# A nanobody against an archaeal probable cyclic pyranopterin monophosphate synthase

The target is a probable cyclic pyranopterin monophosphate synthase from Archaea.

Target sequence: MVDISGKGVSLREAVAEGFIRLRPSTVELIRDGKVEKGDVITVAKTAGILAAKRTPDLLPLCHPIPLEKVDVDVSLETNGIRVTSRVMAHYKTGVEMEALTAASVALLTVWDMVKKYEKNDQGQYPETSIENIRVVSKIKI

Starting nanobody, numbered sequentially along the chain: EVQLVESGGGVVQPGGSLRLSCVASRIDISGDVMAWYRQTPGNQRDWLATINSKGGTKYADSVKGRFTVSRDNAKNTVYLQMNSLRPEDTALYYCRDVFKNYWGQGTLVTVSS

Modelled complex:
């Protein structure tokens, strides 16, 4: 855990994204609202927002940051789902881990909700992959 | 209707340069985080570069040192300067308003040996 006791407060923003590769047929089930476990977009957004707030519970060396804004966008593409997260706070350290956690948990939630449609006859996931989780923007003002 | 329109794509030899433009209409992008992506067939759109509202930039490792993102808020435009182009840079290039989730339709860049 990094010592931040001597640092000043500033506006912090981070945007993260990631992608889950899915079969096109699975994406169509999501689009059509036919996923058995429920509304994938709404559940994934909610899970990502909650995960952002729980980041120091998951990442033990992260400081607990009182977050001021957490947004999670879940967008369907032909071959999968793109998640984008935005986190803002006034604090002594950045919020990129909160944004990454939000995007990551939203992607895991998509996987869990659609795994029935992604498995082959042997119970494997031949096509499913979470890819390119990254920080796309980080601002300190 | 909000539009992002990319232009400046074309055919170029390896080692060459291109400058892409993304002009926004019916949306003011001056306060927004803007980014460039590229896509090859059968793959997701890959993030390349971001420019924030304060002019701060970030690049994917695959393009760092070769590509430069910039903005001209008076023209409501974002640019991607691409230098030292390689055959693997051949792709459809997209501009995005990142959190508002607007995408352009793309401009094709072909780097042929």
């Amino acid at each position: 855990m990094v010592d931040i006791s001597g640092k000043g407060v500033s506006l912090r923003e981070a945007v993260a994204e990631g992608f889950i590769r899915l079969r096109p047929s699975t994406v169509e089930l999501i689009r059509d609202g036919k996923v058995e476990k429920g509304d994938v977009i709404t559940v994934a957004k909610t899970a990502g927002i909650l995960a952002a707030k729980r980041t120091p519970d998951l990442l033990p060396l992260c400081h607990p940051i009182p977050l001021e804004k957490v947004d999670v966008d879940v967008s369907l593409e032909t071959n999968g789902i793109r998640v984008t997260s935005r986190v803002m706070a006034h604090y002594k350290t950045g919020v990129e881990m909160e944004a990454l956690t939000a995007a990551s948990v939203a992607l895991l939630t998509v996987w869990d909700m659609v795994k029935k449609y992604e498995k082959n006859d042997q119970g494997q996931y031949p096509e499913t992959s979470i890819e390119n989780i990254r920080v796309v923007s980080k601002i300190k003002i | 209707e909000v539009q992002l329109v990319e232009s400046g794509g074309g055919v170029v030899q390896p080692g060459g340069s291109l400058r892409l433009s993304c002009v926004a209409s019916r949306i003011d992008i001056s306060g927004d985080v803007m980014a460039w992506y590229r896509q090859t067939p059968g793959n997701q759109r890959d993030w390349l570069a971001t420019i924030n509202s304060k002019g701060g930039t970030k690049y994917a490792d695959s393009v760092k040192g070769r590509f430069t993102v910039s903005r001209d808020n008076a023209k409501n435009t974002v640019y991607l300067q691409m230098n030292s182009l390689r055959p693997e840079d051949t792709a459809l290039y997209y501009c995005r308003d990142v959190f508002k989730n607007y995408w352009g339709q793309g401009t094709l860049v072909t780097v042929s040996s």

However plausible they seem, the structures and binding effects described here are computed, not measured.

## S53->Y

In silico, the S53->Y candidate's affinity improves over the starting design. Serine at this CDR2 position has no steady contact with the target, whereas tyrosine hydrogen-bonds to target E13 and rests against target I139. Its greater reach probably lets it use both polar and nonpolar surface. Binder F99 also trades its contact with target D71 for one with V15. The mutation is kept.

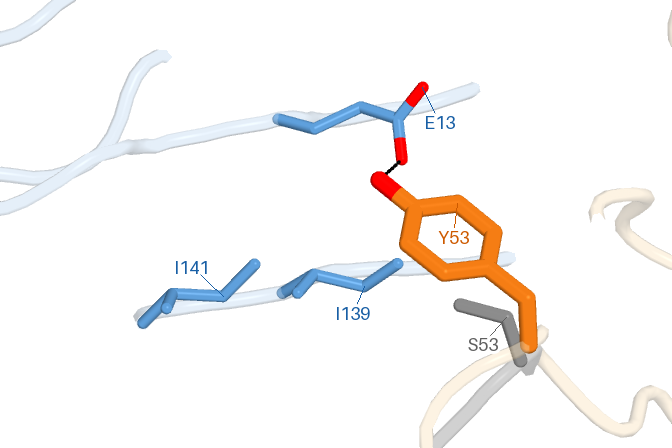
S53->Y near target E13, I139 and I141, with the old side chain gray, the new one orange and target residues blue. The close-ups each come from a single predicted structure, whose polar contacts are dashed; some don't hold up in repeat predictions, and the text doesn't count them.

## V98->I/F99->Y

V98->I/F99->Y is predicted to strengthen binding greatly over the best design so far. In CDR3, valine only grazes target V15 and T84, while the larger isoleucine settles against V15. Phenylalanine lies against target V15 and R86; tyrosine keeps the R86 contact and meets target E13 through both packing and a hydrogen bond. Binder Y53 also gains contact with target I141. Better nonpolar fit and the added hydroxyl may both contribute, and the two mutations are carried forward.

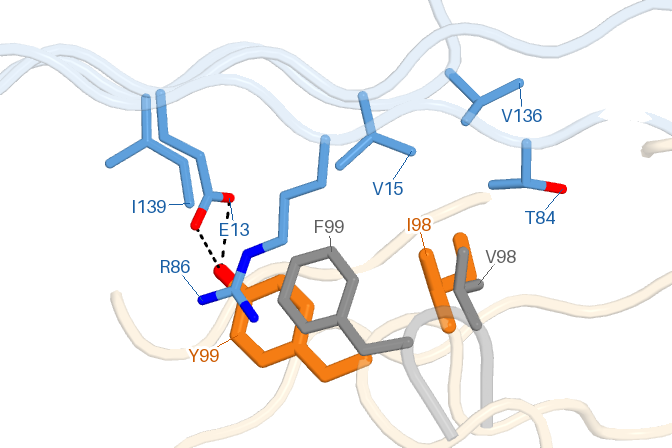
V98->I/F99->Y with target E13, V15, T84 and R86.

## N52->H/Y53->L

Per the model, N52->H/Y53->L probably lowers affinity. In CDR2, histidine preserves asparagine's contact with target I139 and adds packing and a hydrogen bond at target S137. Leucine, however, only brushes I139, where tyrosine covers both I139 and I141. Losing the ring's broad surface may outweigh the new bond, though the two effects cannot be separated. Neither mutation is kept.

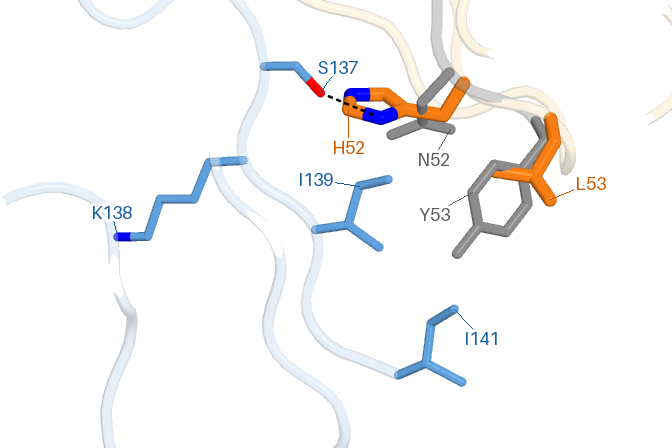
N52->H/Y53->L with target S137, K138, I139 and I141.

## V33->I/R96->F

Introducing V33->I/R96->F sharply decreases predicted affinity. No reliable bound structure emerges, so only the old contacts offer clues. Binder V33, in CDR1, lightly touches target E13, S137 and I139. Binder R96, in CDR3, forms a salt bridge with target E17 and a hydrogen bond with T84. Phenylalanine can supply neither, which may contribute to the loss. The candidate is dropped.

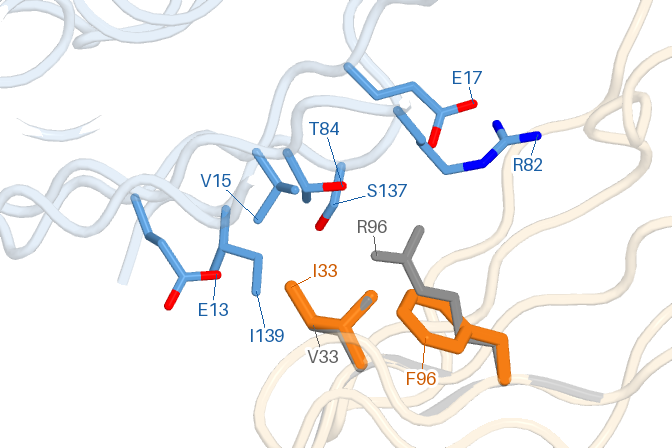
V33->I/R96->F laid onto the earlier design's pose, near target E13, E17, T84, S137 and I139.

## N52->D/Y53->W

The computed affinity of N52->D/Y53->W falls far below that of the best design so far, and its placement on the target is uncertain. The original CDR2 pair lies against target I139, with the tyrosine also reaching I141. A new charge and a bulkier ring might each suit this nonpolar patch poorly. Both mutations are discarded.

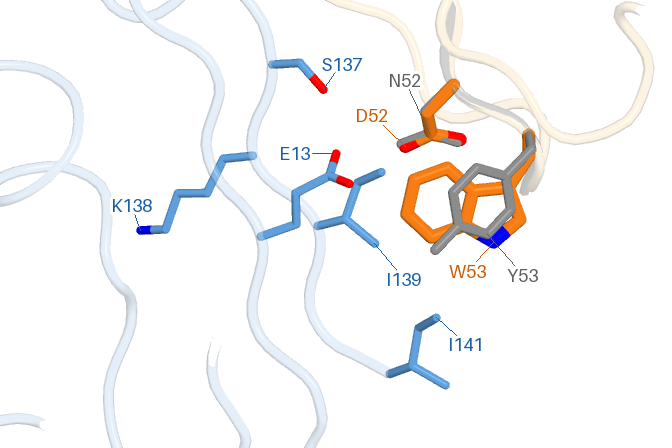
N52->D/Y53->W overlaid on the earlier pose, with target S137, K138, I139 and I141.

## V33->I

V33->I alone is predicted to weaken binding. Isoleucine presses against target S137 and I139, which valine only skims, so the contacts do not explain the decline. The loss is smaller than with V33->I/R96->F, suggesting that replacing the arginine adds to the damage in that pair. CDR1 keeps its valine.

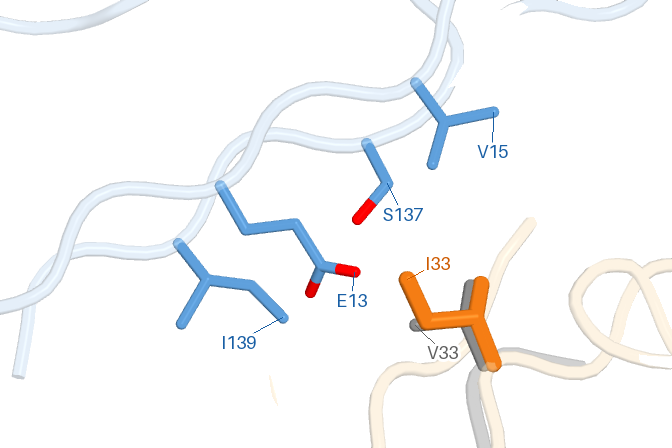
V33->I with target E13, V15, S137 and I139.

## Y99->L

Per the model, Y99->L probably reduces affinity. Leucine still meets target R86 but loses tyrosine's hydrogen bond and packing with target E13. Binder Y53 also loses its packing with target I141, and binder I98 with target V15, although binder V33 gains contact with target S137. The CDR3 tyrosine appears both to engage E13 and to steady nearby contacts, and it stays.

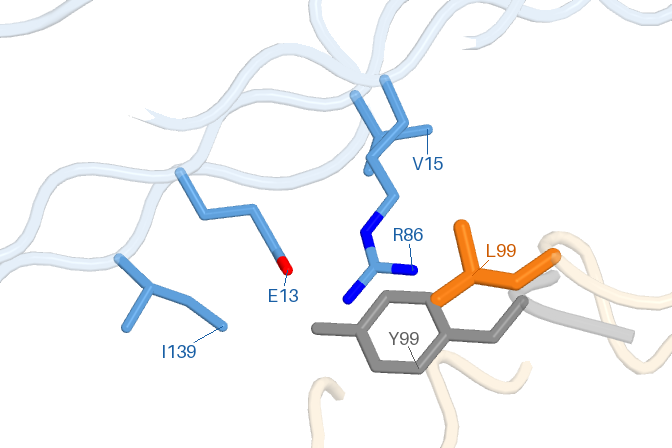
Y99->L with target E13, V15, R86 and I139.

## K54->D

Introducing K54->D into CDR2 increases predicted affinity. Neither side chain makes much contact: lysine grazes target I141, and aspartate grazes I139. Nearby, however, binder N52 gains hydrogen bonds to target S137 and the backbone of target K138. The benefit may therefore be indirect, through a better-seated loop. The mutation is carried forward.

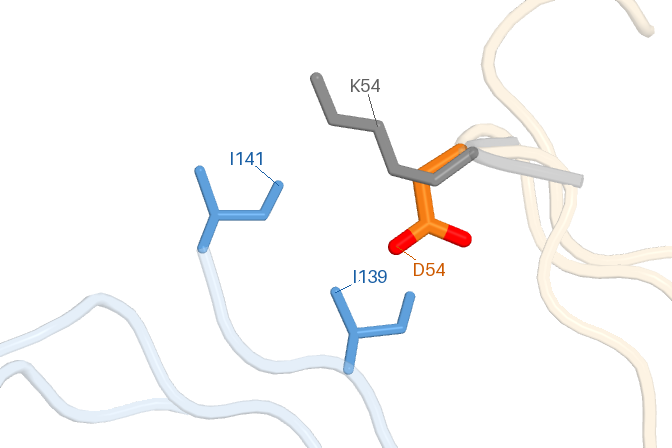
K54->D with target I139 and I141.

## N52->W

In silico, affinity declines steeply with N52->W, and no dependable binding arrangement is found. In the best design so far, this CDR2 asparagine lies against target I139 while bonding to S137 and the K138 backbone. Tryptophan probably cannot fit the same space or reproduce the small amide's hydrogen bonds. Asparagine is retained.

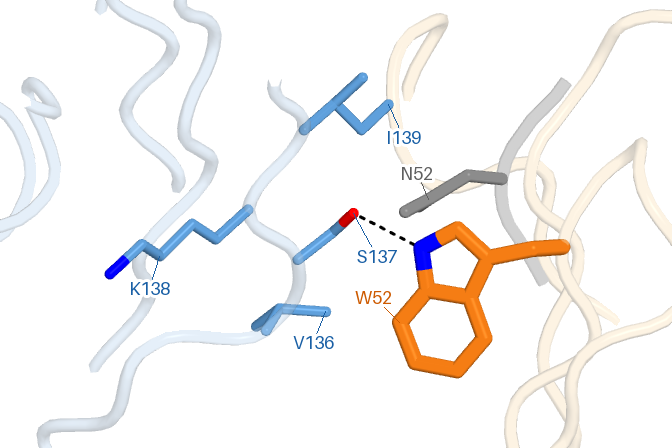
N52->W with target V136, S137, K138 and I139.

## N52->Y/Y99->Q

N52->Y/Y99->Q is expected to weaken binding greatly. Its new contacts cannot be assigned with confidence. It removes both the CDR2 amide that bonds to target S137 and K138 and the CDR3 ring that engages target E13 and R86. Either loss could matter, and the candidate is set aside.

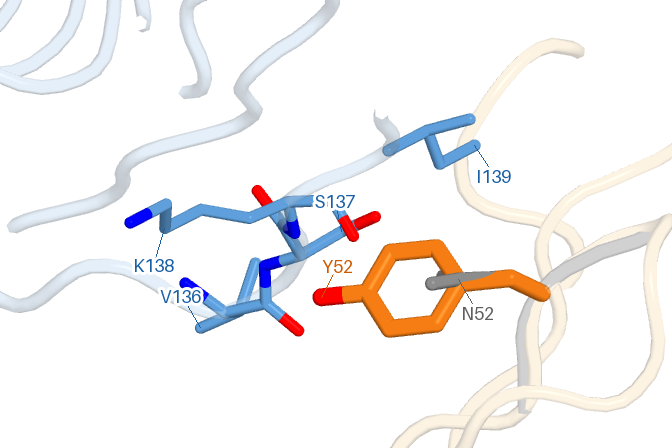
N52->Y superimposed on the earlier pose, with target V136, S137, K138 and I139.

## Y53->S/Y99->K

Per the model, Y53->S/Y99->K probably lowers affinity by a wide margin. The bound geometry is unresolved. Serine is likely too short to replace tyrosine against target I139 and I141. Lysine could in principle pair with target E13, but it lacks a flat ring and would bring positive charge near target R86. Both tyrosines remain.

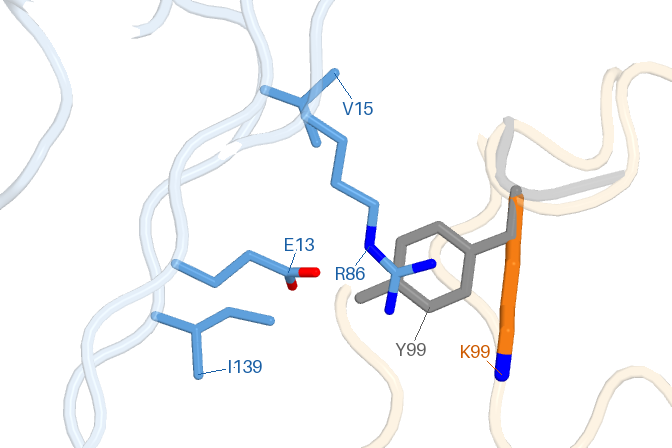
Y99->K laid onto the earlier pose, with target E13, V15, R86 and I139.

## K58->R/R96->P

Introducing K58->R/R96->P greatly decreases computed affinity and leaves no trustworthy structure. Binder K58, in CDR2, rests on target V136, and arginine preserves its charge. Proline is the more drastic substitution: it cannot make binder R96's bonds to target E17 and T84, and it may distort the CDR3 backbone. Their separate effects are unknown, and neither is adopted.

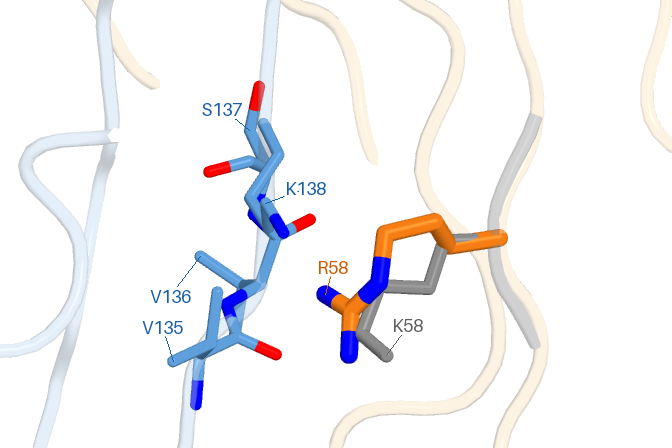
K58->R overlaid on the earlier pose, with target V135, V136, S137 and K138.

## R96->Y/I98->N

The modelled affinity of R96->Y/I98->N drops far below that of the best design so far, with no clear docking position. Tyrosine would relieve binder R96's closeness to the like-charged target R82, but it forfeits the salt bridge with target E17. Asparagine puts a polar group where binder I98 now lightly touches target V15, T84 and V136. Both CDR3 mutations may reduce complementarity, and both are dropped.

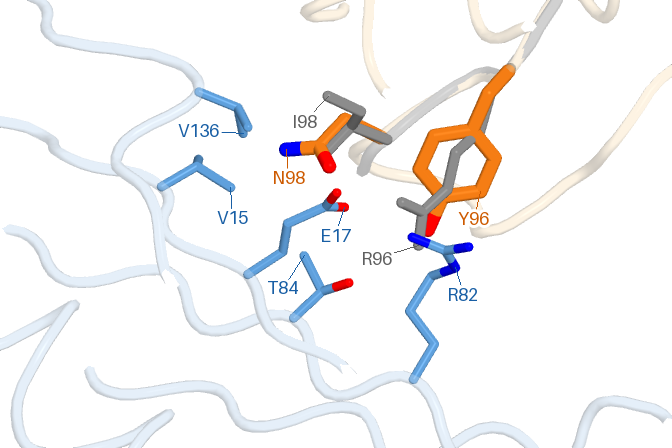
R96->Y/I98->N superimposed on the earlier pose, with target V15, E17, R82, T84 and V136.

## D32->N/K58->A

D32->N/K58->A is predicted to strengthen binding. Position 32, in CDR1, has no steady target contact before or after, and alanine in CDR2 gives up lysine's contact with target V136. Two charges disappear, but the contacts do not account for the gain, and neither mutation can be credited alone. Both are kept.

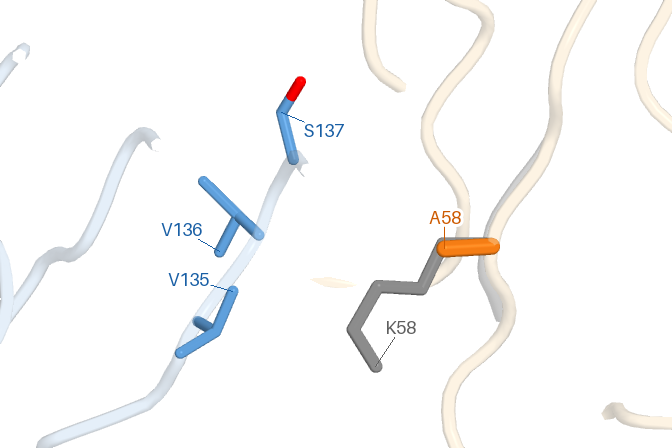
K58->A with target V135, V136 and S137.

## D54->L/Y99->W

Per the model, D54->L/Y99->W probably cuts affinity severely. In CDR2, leucine lies against target I139 and I141, which aspartate only brushes. In CDR3, tryptophan keeps target R86 but contacts D71 and S85 instead of E13. Binder N52 loses its bond to target S137, while binder Y53 and I98 lose their packing with target I141 and V15, respectively. The new contacts seem to displace more useful ones, and the candidate is rejected.

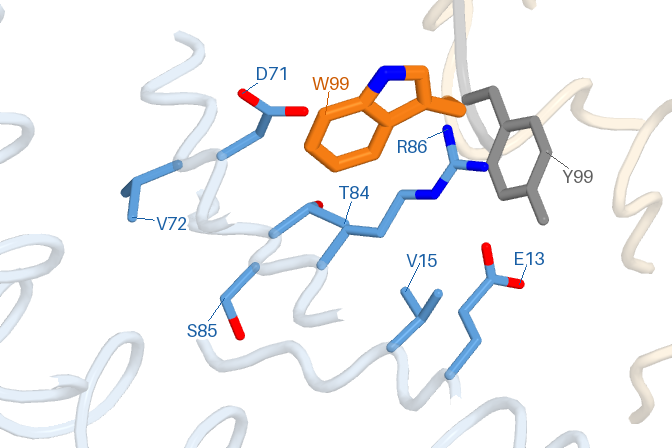
Y99->W with target E13, V15, D71, S85 and R86.

## What the target wants from a binder

The best design overall carries D32->N/S53->Y/K54->D/K58->A/V98->I/F99->Y. It is predicted to bind far better than the starting nanobody, through a confidently modelled interface.

Final sequence: EVQLVESGGGVVQPGGSLRLSCVASRIDISGNVMAWYRQTPGNQRDWLATINYDGGTAYADSVKGRFTVSRDNAKNTVYLQMNSLRPEDTALYYCRDIYKNYWGQGTLVTVSS

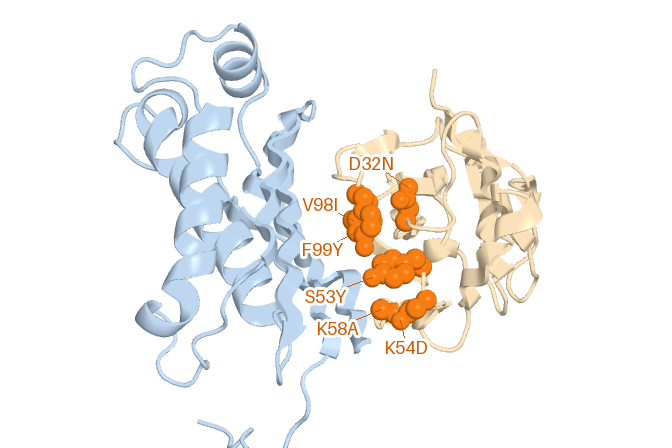
The whole final complex, with the target pale blue, the binder pale orange and side chains that differ from the start as orange spheres.

The predictions favor a binder that meets the target's strands with both its loops and its framework. Among the framework contacts, none tested by mutation, binder Y37 hydrogen-bonds to target E17, and binder Q44 to target R82 and E131. Binder R45 and D46 form salt bridges with target E77 and R134, respectively, and binder W47 covers target R134 and V136.

In CDR3, the predictions favor arginine at 96 for target E17 and T84, a nonpolar isoleucine at 98 for V15, and tyrosine at 99 for E13 and R86. In CDR2, they favor a small amide at 52 for target S137 and the K138 backbone, tyrosine at 53 over I139 and I141, and aspartate at 54. Binder N32 and A58 are favored as a pair, without steady contacts.

Single mutations argue against isoleucine at binder position 33, tryptophan at 52 and leucine at 99. Paired mutations suggest, less directly, avoiding any replacement of R96. Extra bulk and contact do not reliably raise predicted affinity, and on this surface they are best avoided when they cost an existing hydrogen bond or salt bridge.